Student: The target is a bacterial HIT domain-containing protein, with this sequence: MENRDCFYCSKDQALESLMIEITKLNVSTLYLNKDQTHKGRCIIAFDRHVRELFQLKQEERYYFIEDISNVAKVLDQLFHPDKINFAIYGDLVSHLHIHVVPKVKDSPEWGEAFVNSPKSKKYLSQKNYDDLIHEIKIGLKQGGILNGLT

The starting antibody Fv is: VH: EVQLVESGGGVVQPGRSLRLSCAASGFTFSDYYMHWVRQAPGKGPEWVAVISAKFGITHSADSVKGRFTISRDNSFNTLYLQMNSLGPEDTAVYYCARPDDTRPGAGSPNLLAFWGQGTLVTVSS VL: QSVLTQPPSVSGAPGQRVTISCTGSSSNIGAGDGVHWYQQLPGRAPKLLIFDNNKRPSGVPDRFSGSKSGTSASLAITGLQTEDEAYYYCQSYDDDLKEVVFGGGTKVTVL

Here is the predicted structure of the unmutated complex.
């Protein structure tokens, strides 16, 4: 079900200002966060417009968790973080999405929740975004997640 | 055919530096993670470092962290290992290795399907 | 010492079966990543023999087989032949160390 006021549904300039689509997954879409203050931060948005985890059908929940787990494994093998943090919010954007954030012990936020909206943002060049996206796709292909991609 | 050829090994004194190279051919080098693995005489292999394909993200074993730097030049199809502050414990044959990602469902950057013949580094007074 | 433990040697007569154990922990073999095996002939680089616990690359005879249970893995060689005399190494990924880890190796001797 599509909602015109939701930028995940409309895929408008508001979405494009925040993140870059990497690829479609089983039941969700993977995005690279443009602010890379937390290196490797990705967002996984459920494909249809639902607000809460408990509104998913049983099979949708299963494949949503599989999508999240598969992306997290790729990020673990790419960045070798000390931990992956996961956060579902939705106060301002109710469309179900999850942040997937690699964390290292040297981070000032180790032991605490990561800062969701850092005051000092870190952007990459377009070439570096393109290379990082390609790298994540290579990792997903090696895991068998993107079978059938051309 | 996948070919990996290491070079740059030799005899060096403790505390010195050495740079290894691995020339790659027979595949699209820039699509693959690449590894260095070493093997001391009479011992099993020891993983040293990995570098991602395009973005160049690196990770090294704790035993070499801060002393060894893995790098690559995708325009010359070459993998490098810069080794600083060498000690006798670094004496080994050094191999470059490539993962195999052509097998269905096998998708691990840590499956080392292709190895070069290695280059010997001896750290001796 | 090596993170993964293998016996230093095993031996068998031609035609016999030998097995090589590879003992790890919950952070490596027990963490769910596949175990790989390598054969190393004298003076040669290691060569992939078994991947993802029990799968054979093209060109590897079916007398080589692998298995994994809990925190341990095993390589079996049936119909042992003189050319099987070599060193054999297991490999896993250790999720605590964030490193690829190998066993110390097992020399197979054909009597």
């Amino acid at each position: 079900m599509e909602n015109r006021d939701c930028f995940y549904c409309s895929k408008d300039q508001a979405l494009e200002s925040l993140m870059i689509e990497i690829t479609k997954l089983n039941v969700s879409t993977l995005y690279l966060n443009k602010d890379q203050t937390h290196k490797g931060r990705c967002i996984i948005a459920f494909d249809r417009h639902v607000r809460e985890l408990f509104q998913l059908k049983q099979e949708e929940r299963y494949y949503f968790i599989e999508d999240i787990s598969n992306v997290a494994k790729v990020l673990d093998q790419l960045f070798h973080p000390d931990k992956i943090n996961f956060a579902i919010y939705g106060d301002l954007v109710s469309h179900l999405h999850i942040h997937v954030v690699p964390k290292v012990k040297d981070s000032p936020e180790w032991g605490e929740a990561f800062v969701n909206s850092p005051k000092s943002k870190k952007y990459l060049s377009q070439k570096n975004y393109d290379d990082l996206i390609h790298e994540i796709k290579i990792g997903l292909k090696q895991g068998g997640i993107l079978n059938g991609l051309t | 055919e996948v070919q990996l050829v290491e070079s740059g090994g030799g005899v060096v004194q403790p505390g010195r530096s050495l740079r290894l190279s691995c020339a790659a051919s027979g595949f699209t080098f820039s699509d693959y993670y690449m590894h260095w693995v070493r093997q001391a005489p009479g011992k099993g292999p020891e993983w040293v470092a990995v570098i991602s394909a395009k973005f160049g993200i690196t990770h090294s074993a704790d035993s070499v962290k801060g002393r060894f730097t893995i790098s690559r030049d995708n325009s010359f199809n070459t993998l490098y290992l810069q080794m600083n502050s060498l000690g006798p414990e670094d004496t080994a044959v050094y191999y470059c290795a490539r993962p195999d990602d052509t097998r269905p469902g096998a998708g691990s950057p840590n499956l080392l399907a292709f190895w070069g013949q290695g280059t010997l580094v001896t750290v001796s007074s | 010492q090596s993170v993964l433990t293998q016996p230093p040697s095993v031996s068998g007569a031609p035609g016999q079966r030998v097995t090589i154990s590879c003992t790890g922990s919950s952070s490596n073999i027990g963490a769910g990543d596949g175990v790989h095996w390598y054969q190393q002939l004298p003076g040669r680089a290691p060569k992939l023999l078994i991947f993802d616990n029990n799968k054979r690359p093209s060109g590897v005879p079916d007398r080589f087989s692998g298995s994994k249970s809990g925190t341990s893995a095993s390589l079996a060689i049936t119909g042992l032949q003189t050319e099987d005399e070599a060193y054999y190494y297991c490999q896993s990924y250790d999720d605590d160390l964030k490193e690829v880890v190998f066993g110390g190796g097992t020399k197979v001797t054909v009597l």

Tutor: Every structure and binding effect we discuss is inferred by computation rather than observed.

Student: I'll number each chain sequentially, prefixing heavy-chain residues with H: and light-chain residues with L:, and leaving target residues bare. Give me a call on H:H59S + H:G107Q: keep, cut, or indifferent?

Tutor: Cut; predicted binding worsens sharply. H:H59 in CDR-H2 rests against H80, and H:G107 in CDR-H3 makes a backbone hydrogen bond with Q142. The mutant has no reliable docked position. Losing the ring or crowding the glycine's loop could each be responsible.

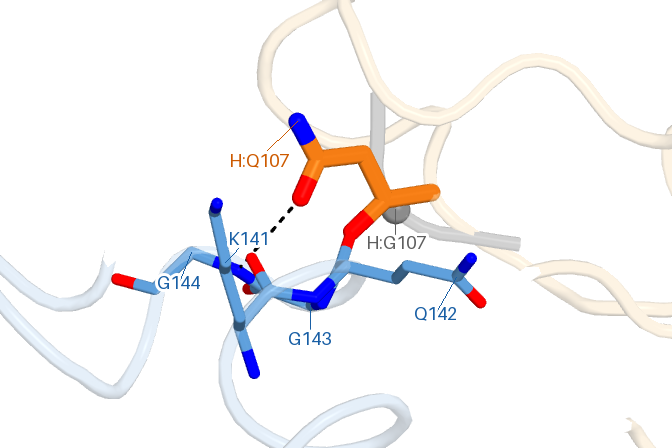
H:G107Q near target K141, Q142, G143 and G144, with the old side chain gray, the new one orange and target residues blue. Only one of the repeated predictions is pictured each time, with dashes for its possible hydrogen bonds; the discussion ignores those that don't recur across predictions.

Student: Could H:D101E cost the binder some of its grip on the target?

Tutor: Yes, the predicted grip loosens greatly. H:D101 in CDR-H3 lies against Q142, and with glutamate no convincing complex forms. The charge is unchanged, so the extra length may be the trouble.

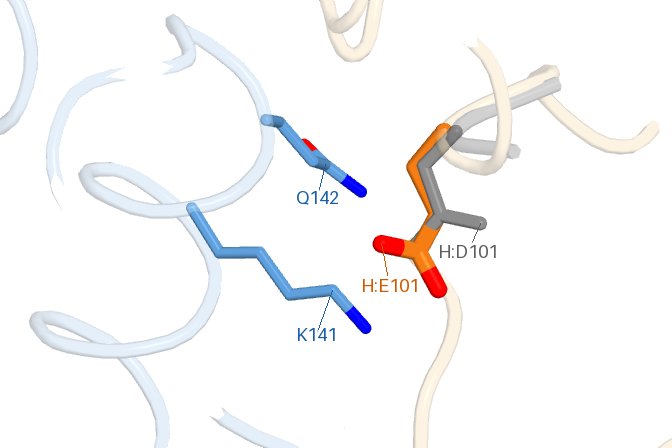
H:D101E beside target K141 and Q142.

Student: Would H:V50L be a step backward for this binder?

Tutor: Yes, modelled binding is far worse. H:V50 in CDR-H2 only grazes H80, yet leucine leaves the binding mode uncertain. Perhaps the larger side chain disturbs its own loop.

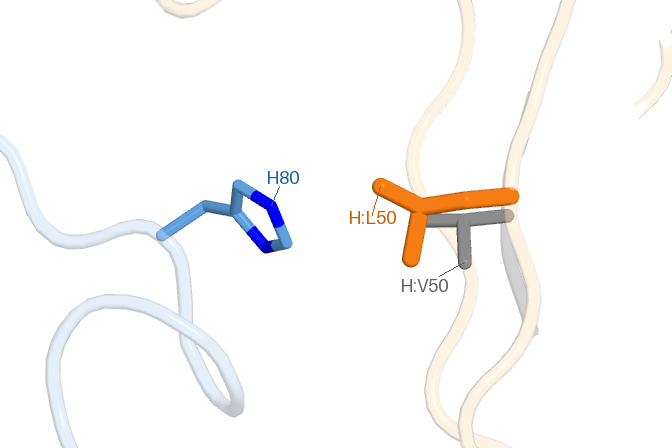
H:V50L near target H80.

Student: What's your call on H:D101K: keep, cut, or indifferent?

Tutor: Cut; predicted binding falls steeply. Again, a side chain that sat against Q142 is replaced and no dependable placement emerges. Longer residues of either charge fare badly, which suggests aspartate's compact shape matters.

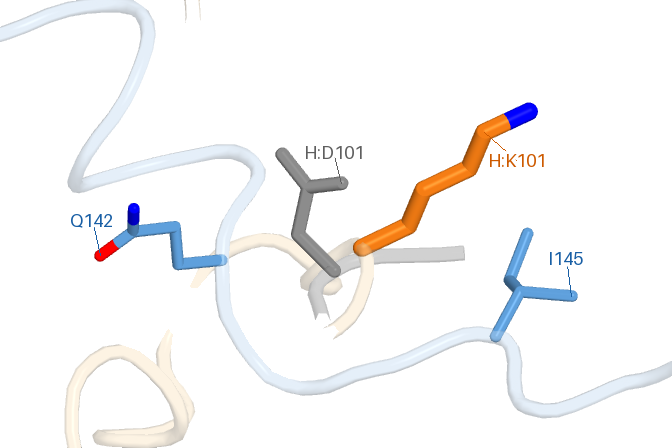
H:D101K with target Q142 and I145.

Student: Could H:P99I + L:D33N weaken the binder's hold?

Tutor: No, the predicted hold tightens. H:P99 in CDR-H3 has no lasting contact, whereas isoleucine packs against Q142. In CDR-L1, asparagine trades the aspartate's salt bridge to K73 for a hydrogen bond. H:Y33 also gains contact with L78 and I138, and a hydrogen bond to the E135 backbone. Better packing may explain the gain, though neither mutation can take sole credit. Both enter the working design.

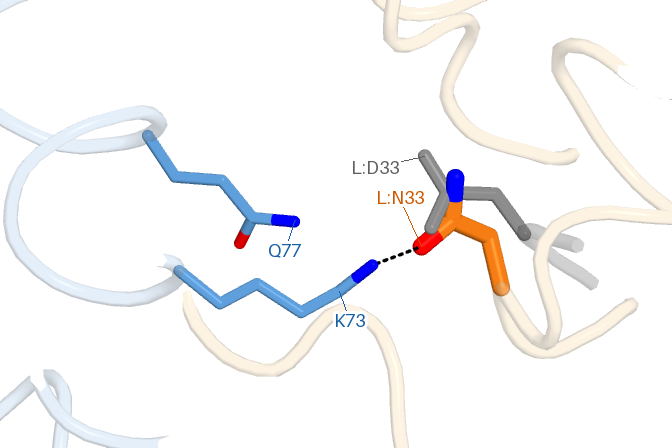
L:D33N beside target K73 and Q77.

Student: Would H:K54R set the binder back?

Tutor: No, it's a predicted step forward, and it joins the working design. In this CDR-H2 position, both residues lie against D131 and H134 and hydrogen-bond to E135 through their backbone. Arginine's broad, positive tip may suit that acidic neighborhood, but the unchanged contacts don't establish why.

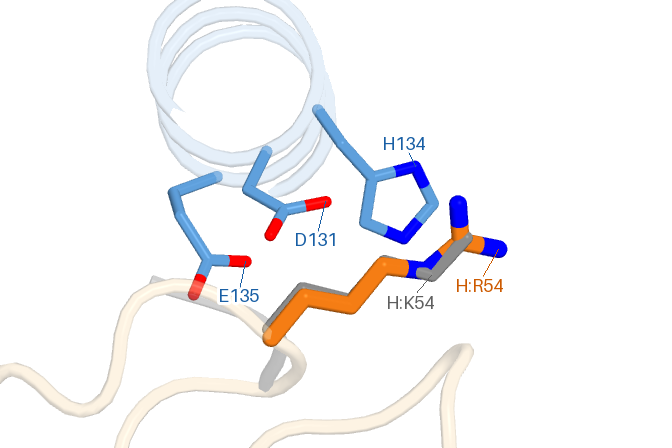
H:K54R with target D131, H134 and E135.

Student: Keep, cut, or indifferent on H:R54Q + L:D95W?

Tutor: Cut; computed binding is much poorer. Glutamine retains the H134 and E135 contacts but loses D131. In CDR-L3, tryptophan packs against D76, replacing an aspartate that sat close to that like charge. H:N110 gains a hydrogen bond to Q77, but H:Y33 loses L78 and E135. Relieving a repulsion apparently doesn't cover the losses, and the blame can't be divided.

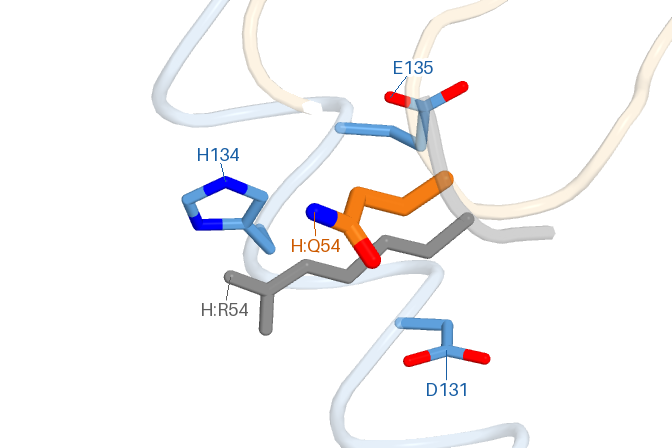
H:R54Q with target D131, H134 and E135.

Student: Could H:G107L cost the binder some grip?

Tutor: No, the predicted grip stays about as before, so glycine remains. Its backbone hydrogen bonds with Q142 and G143 give way to a glancing touch on Q142, and H:I99 loses that residue too. Those contacts seem dispensable here.

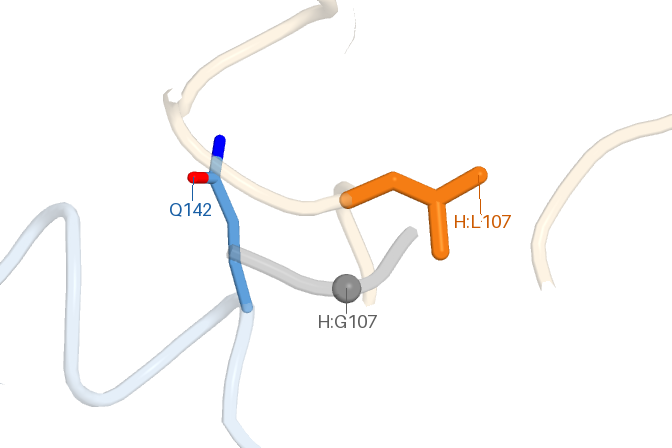
H:G107L near target Q142, with the old binder laid onto the new pose.

Student: Would H:R54S be a step backward?

Tutor: Yes, a large one in the prediction. Arginine spans D131 and H134, while the serine mutant finds no trustworthy pose. Taken with lysine and glutamine, this suggests the position wants length and positive charge.

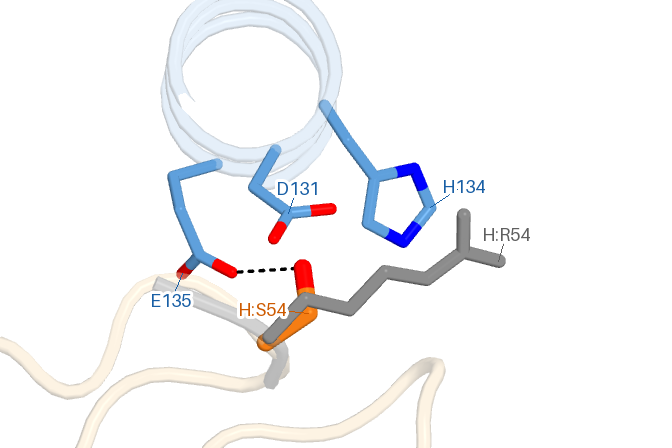
H:R54S with target D131, H134 and E135.

Student: Give me a call on H:I57F + H:G105N.

Tutor: Cut; predicted binding worsens. Phenylalanine keeps the CDR-H2 isoleucine's contacts with L78 and F79 and adds L132, while asparagine brushes T150 from a CDR-H3 position that had no regular partner. The binder shifts: H:R54 gains a hydrogen bond to H134, but H:Y33 and H:S52 lose their packing on E135, and H:F55 leaves L124. The ring may pry the interface out of place, though the asparagine could contribute.

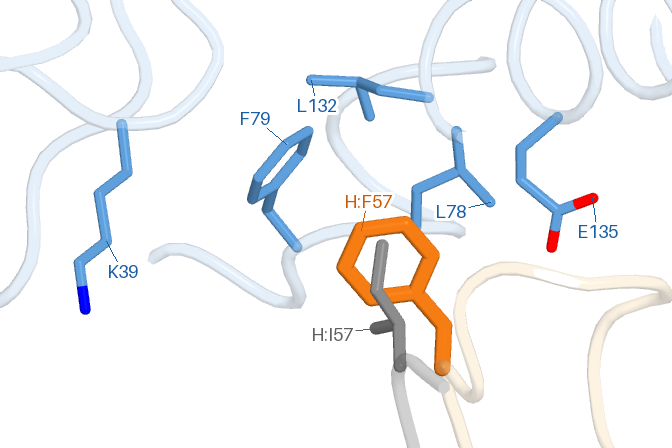
H:I57F among target K39, L78, F79, L132 and E135.

Student: Could L:V100A loosen the grip?

Tutor: No, the modelled grip tightens, so alanine goes into the working design. Neither residue at this CDR-L3 position has a consistent target contact. Elsewhere, H:R54 gains a hydrogen bond to H134, and H:H59 gains them to H80 and the L78 backbone, although H:F55 loses L124. The effect looks indirect, with a smaller side chain perhaps letting nearby loops settle.

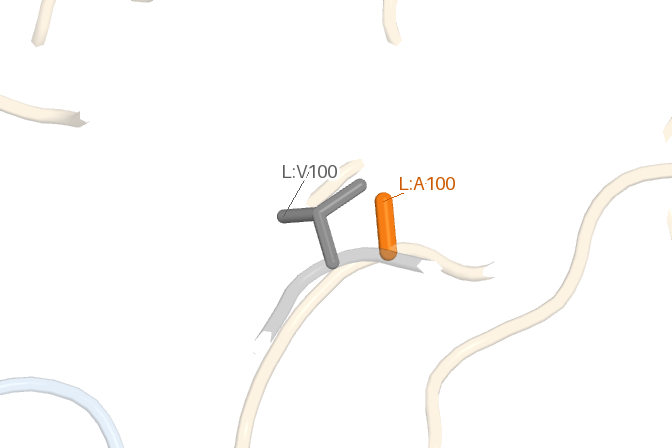
L:V100A, with no target residue close enough to draw.

Student: Would H:D31R + H:Y33D move the binder backward?

Tutor: Yes, far backward by the prediction. In CDR-H1, H:D31 hydrogen-bonds to H134, and H:Y33 packs against L78, E135 and I138 while bonding to the E135 backbone. The mutant cannot be placed with confidence. Swapping that ring for an acid beside E135 is a plausible cause, but the arginine isn't cleared.

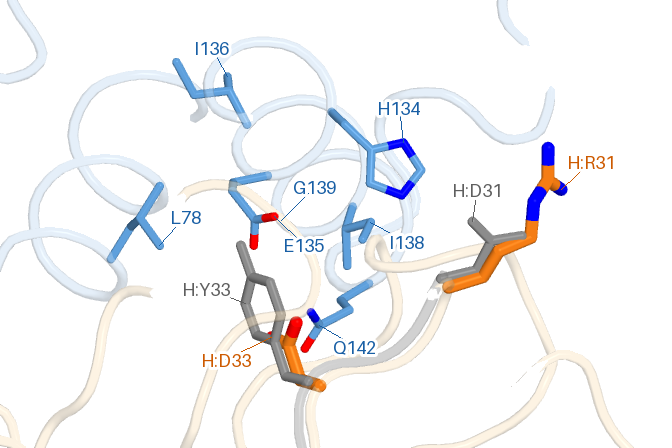
H:D31R + H:Y33D laid onto the earlier design's pose, near target L78, H134, E135, I138 and their neighbors.

Student: And H:S30K + L:D95L: keep, cut, or indifferent?

Tutor: Cut; expected binding drops a long way. H:S30 in CDR-H1 just skims H134, and L:D95 skims K73 and D76, while neither replacement holds a contact. H:H59 loses its hydrogen bonds to L78 and H80, and L:N33 loses its bond to K73. Either mutation might be unsettling these more distant contacts.

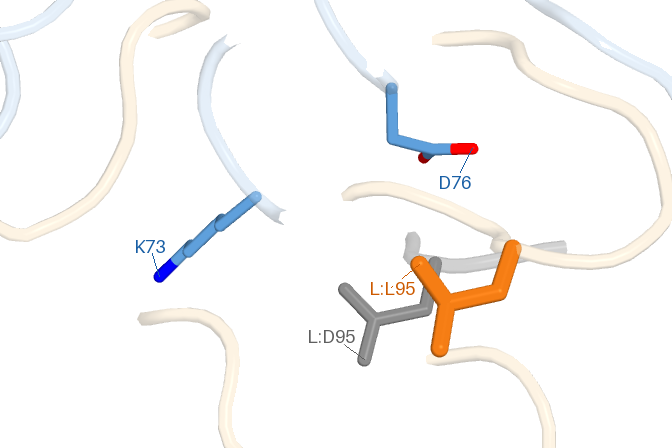
L:D95L near target K73 and D76.

Student: Could H:S30L alone cost any grip?

Tutor: No, the predicted grip is about the same, and serine stays. Leucine only brushes H134, as serine does, so this peripheral position seems to have room for it but little to offer it.

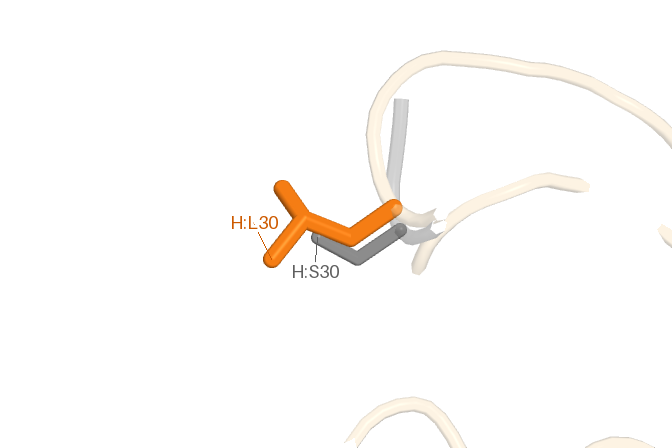
H:S30L, with no target residue near enough to be shown.

Student: Would H:A53T be a step backward?

Tutor: Yes, predicted binding worsens. Threonine keeps this CDR-H2 alanine's backbone hydrogen bond to E135, adds another bond to it and packs against I138. H:G56 also gains a backbone bond to E135, while H:S52 loses its packing there. The added contacts don't explain the decline; perhaps a branched side chain strains the loop.

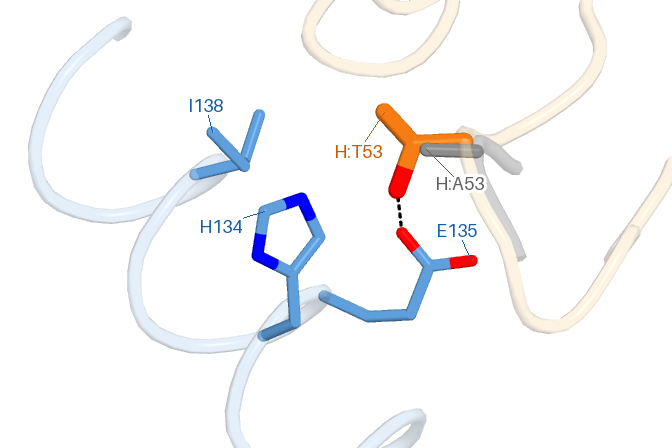
H:A53T with target H134, E135 and I138.

Student: What's the call on H:G105E?

Tutor: Indifferent; predicted binding is flat, so it isn't carried forward. Glycine grazes Q142 and G143, and glutamate grazes G143 and G144. New packing appears between H:Y33 and Q142, H:D101 and K141, and L:Y93 and K73. However, H:F55 and L:K98 lose backbone hydrogen bonds to E135 and H80 respectively, so the changes may cancel.

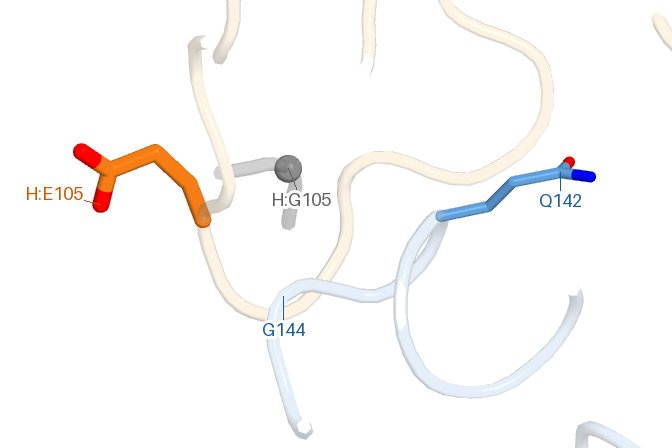
H:G105E near target Q142 and G144.

Student: Which design comes out best overall?

Tutor: The one carrying H:K54R + H:P99I + L:D33N + L:V100A. It has a confidently modelled interface and is predicted to bind far better than the start. Its sequence is: VH: EVQLVESGGGVVQPGRSLRLSCAASGFTFSDYYMHWVRQAPGKGPEWVAVISARFGITHSADSVKGRFTISRDNSFNTLYLQMNSLGPEDTAVYYCARIDDTRPGAGSPNLLAFWGQGTLVTVSS VL: QSVLTQPPSVSGAPGQRVTISCTGSSSNIGAGNGVHWYQQLPGRAPKLLIFDNNKRPSGVPDRFSGSKSGTSASLAITGLQTEDEAYYYCQSYDDDLKEAVFGGGTKVTVL

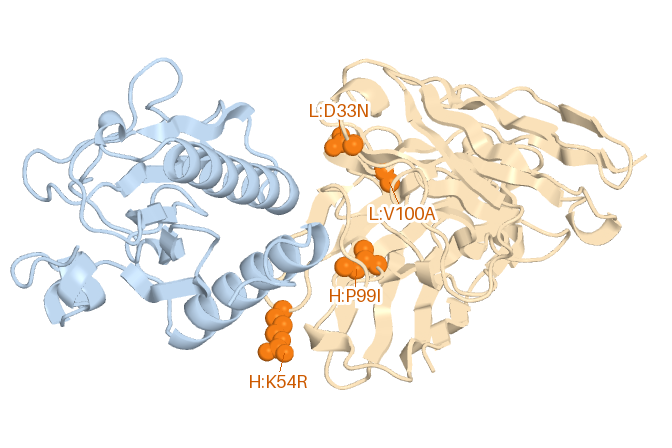
The whole final complex, with the target pale blue, the binder pale orange and side chains that differ from the start as orange spheres.

Student: So what does this target want from a binder?

Tutor: The predictions favor a close fit along the helix bearing D131, H134 and E135. E135 takes hydrogen bonds from H:S52 and the backbone of H:A53 through H:F55. Around it, the favored side chains are a small alanine at H:53, a long, positive arginine at H:54, aromatic rings at H:33 and H:55, and an aspartate at H:31 for H134.

Farther along, H:I99 packs against Q142, and the short acid H:D101 pairs with K141. On the stretch from K73 to H80, H:I57 supplies hydrophobic contact with L78 and F79, H:H59 supplies a ring that can hydrogen-bond, and H:P109 and L:Y93 rest against Q77. Polar L:N33 meets K73, and positive L:K98 pairs with D76. Away from the target, alanine is favored over valine at L:100.

The predictions argue against enlarging H:V50, H:A53 or H:D101, or putting a short, neutral residue at H:54. Replacing H:D31, H:Y33, H:I57, H:H59 or L:D95 also looks risky, though that evidence comes only from paired mutations. Extra contacts alone are a poor guide to predicted binding on this target.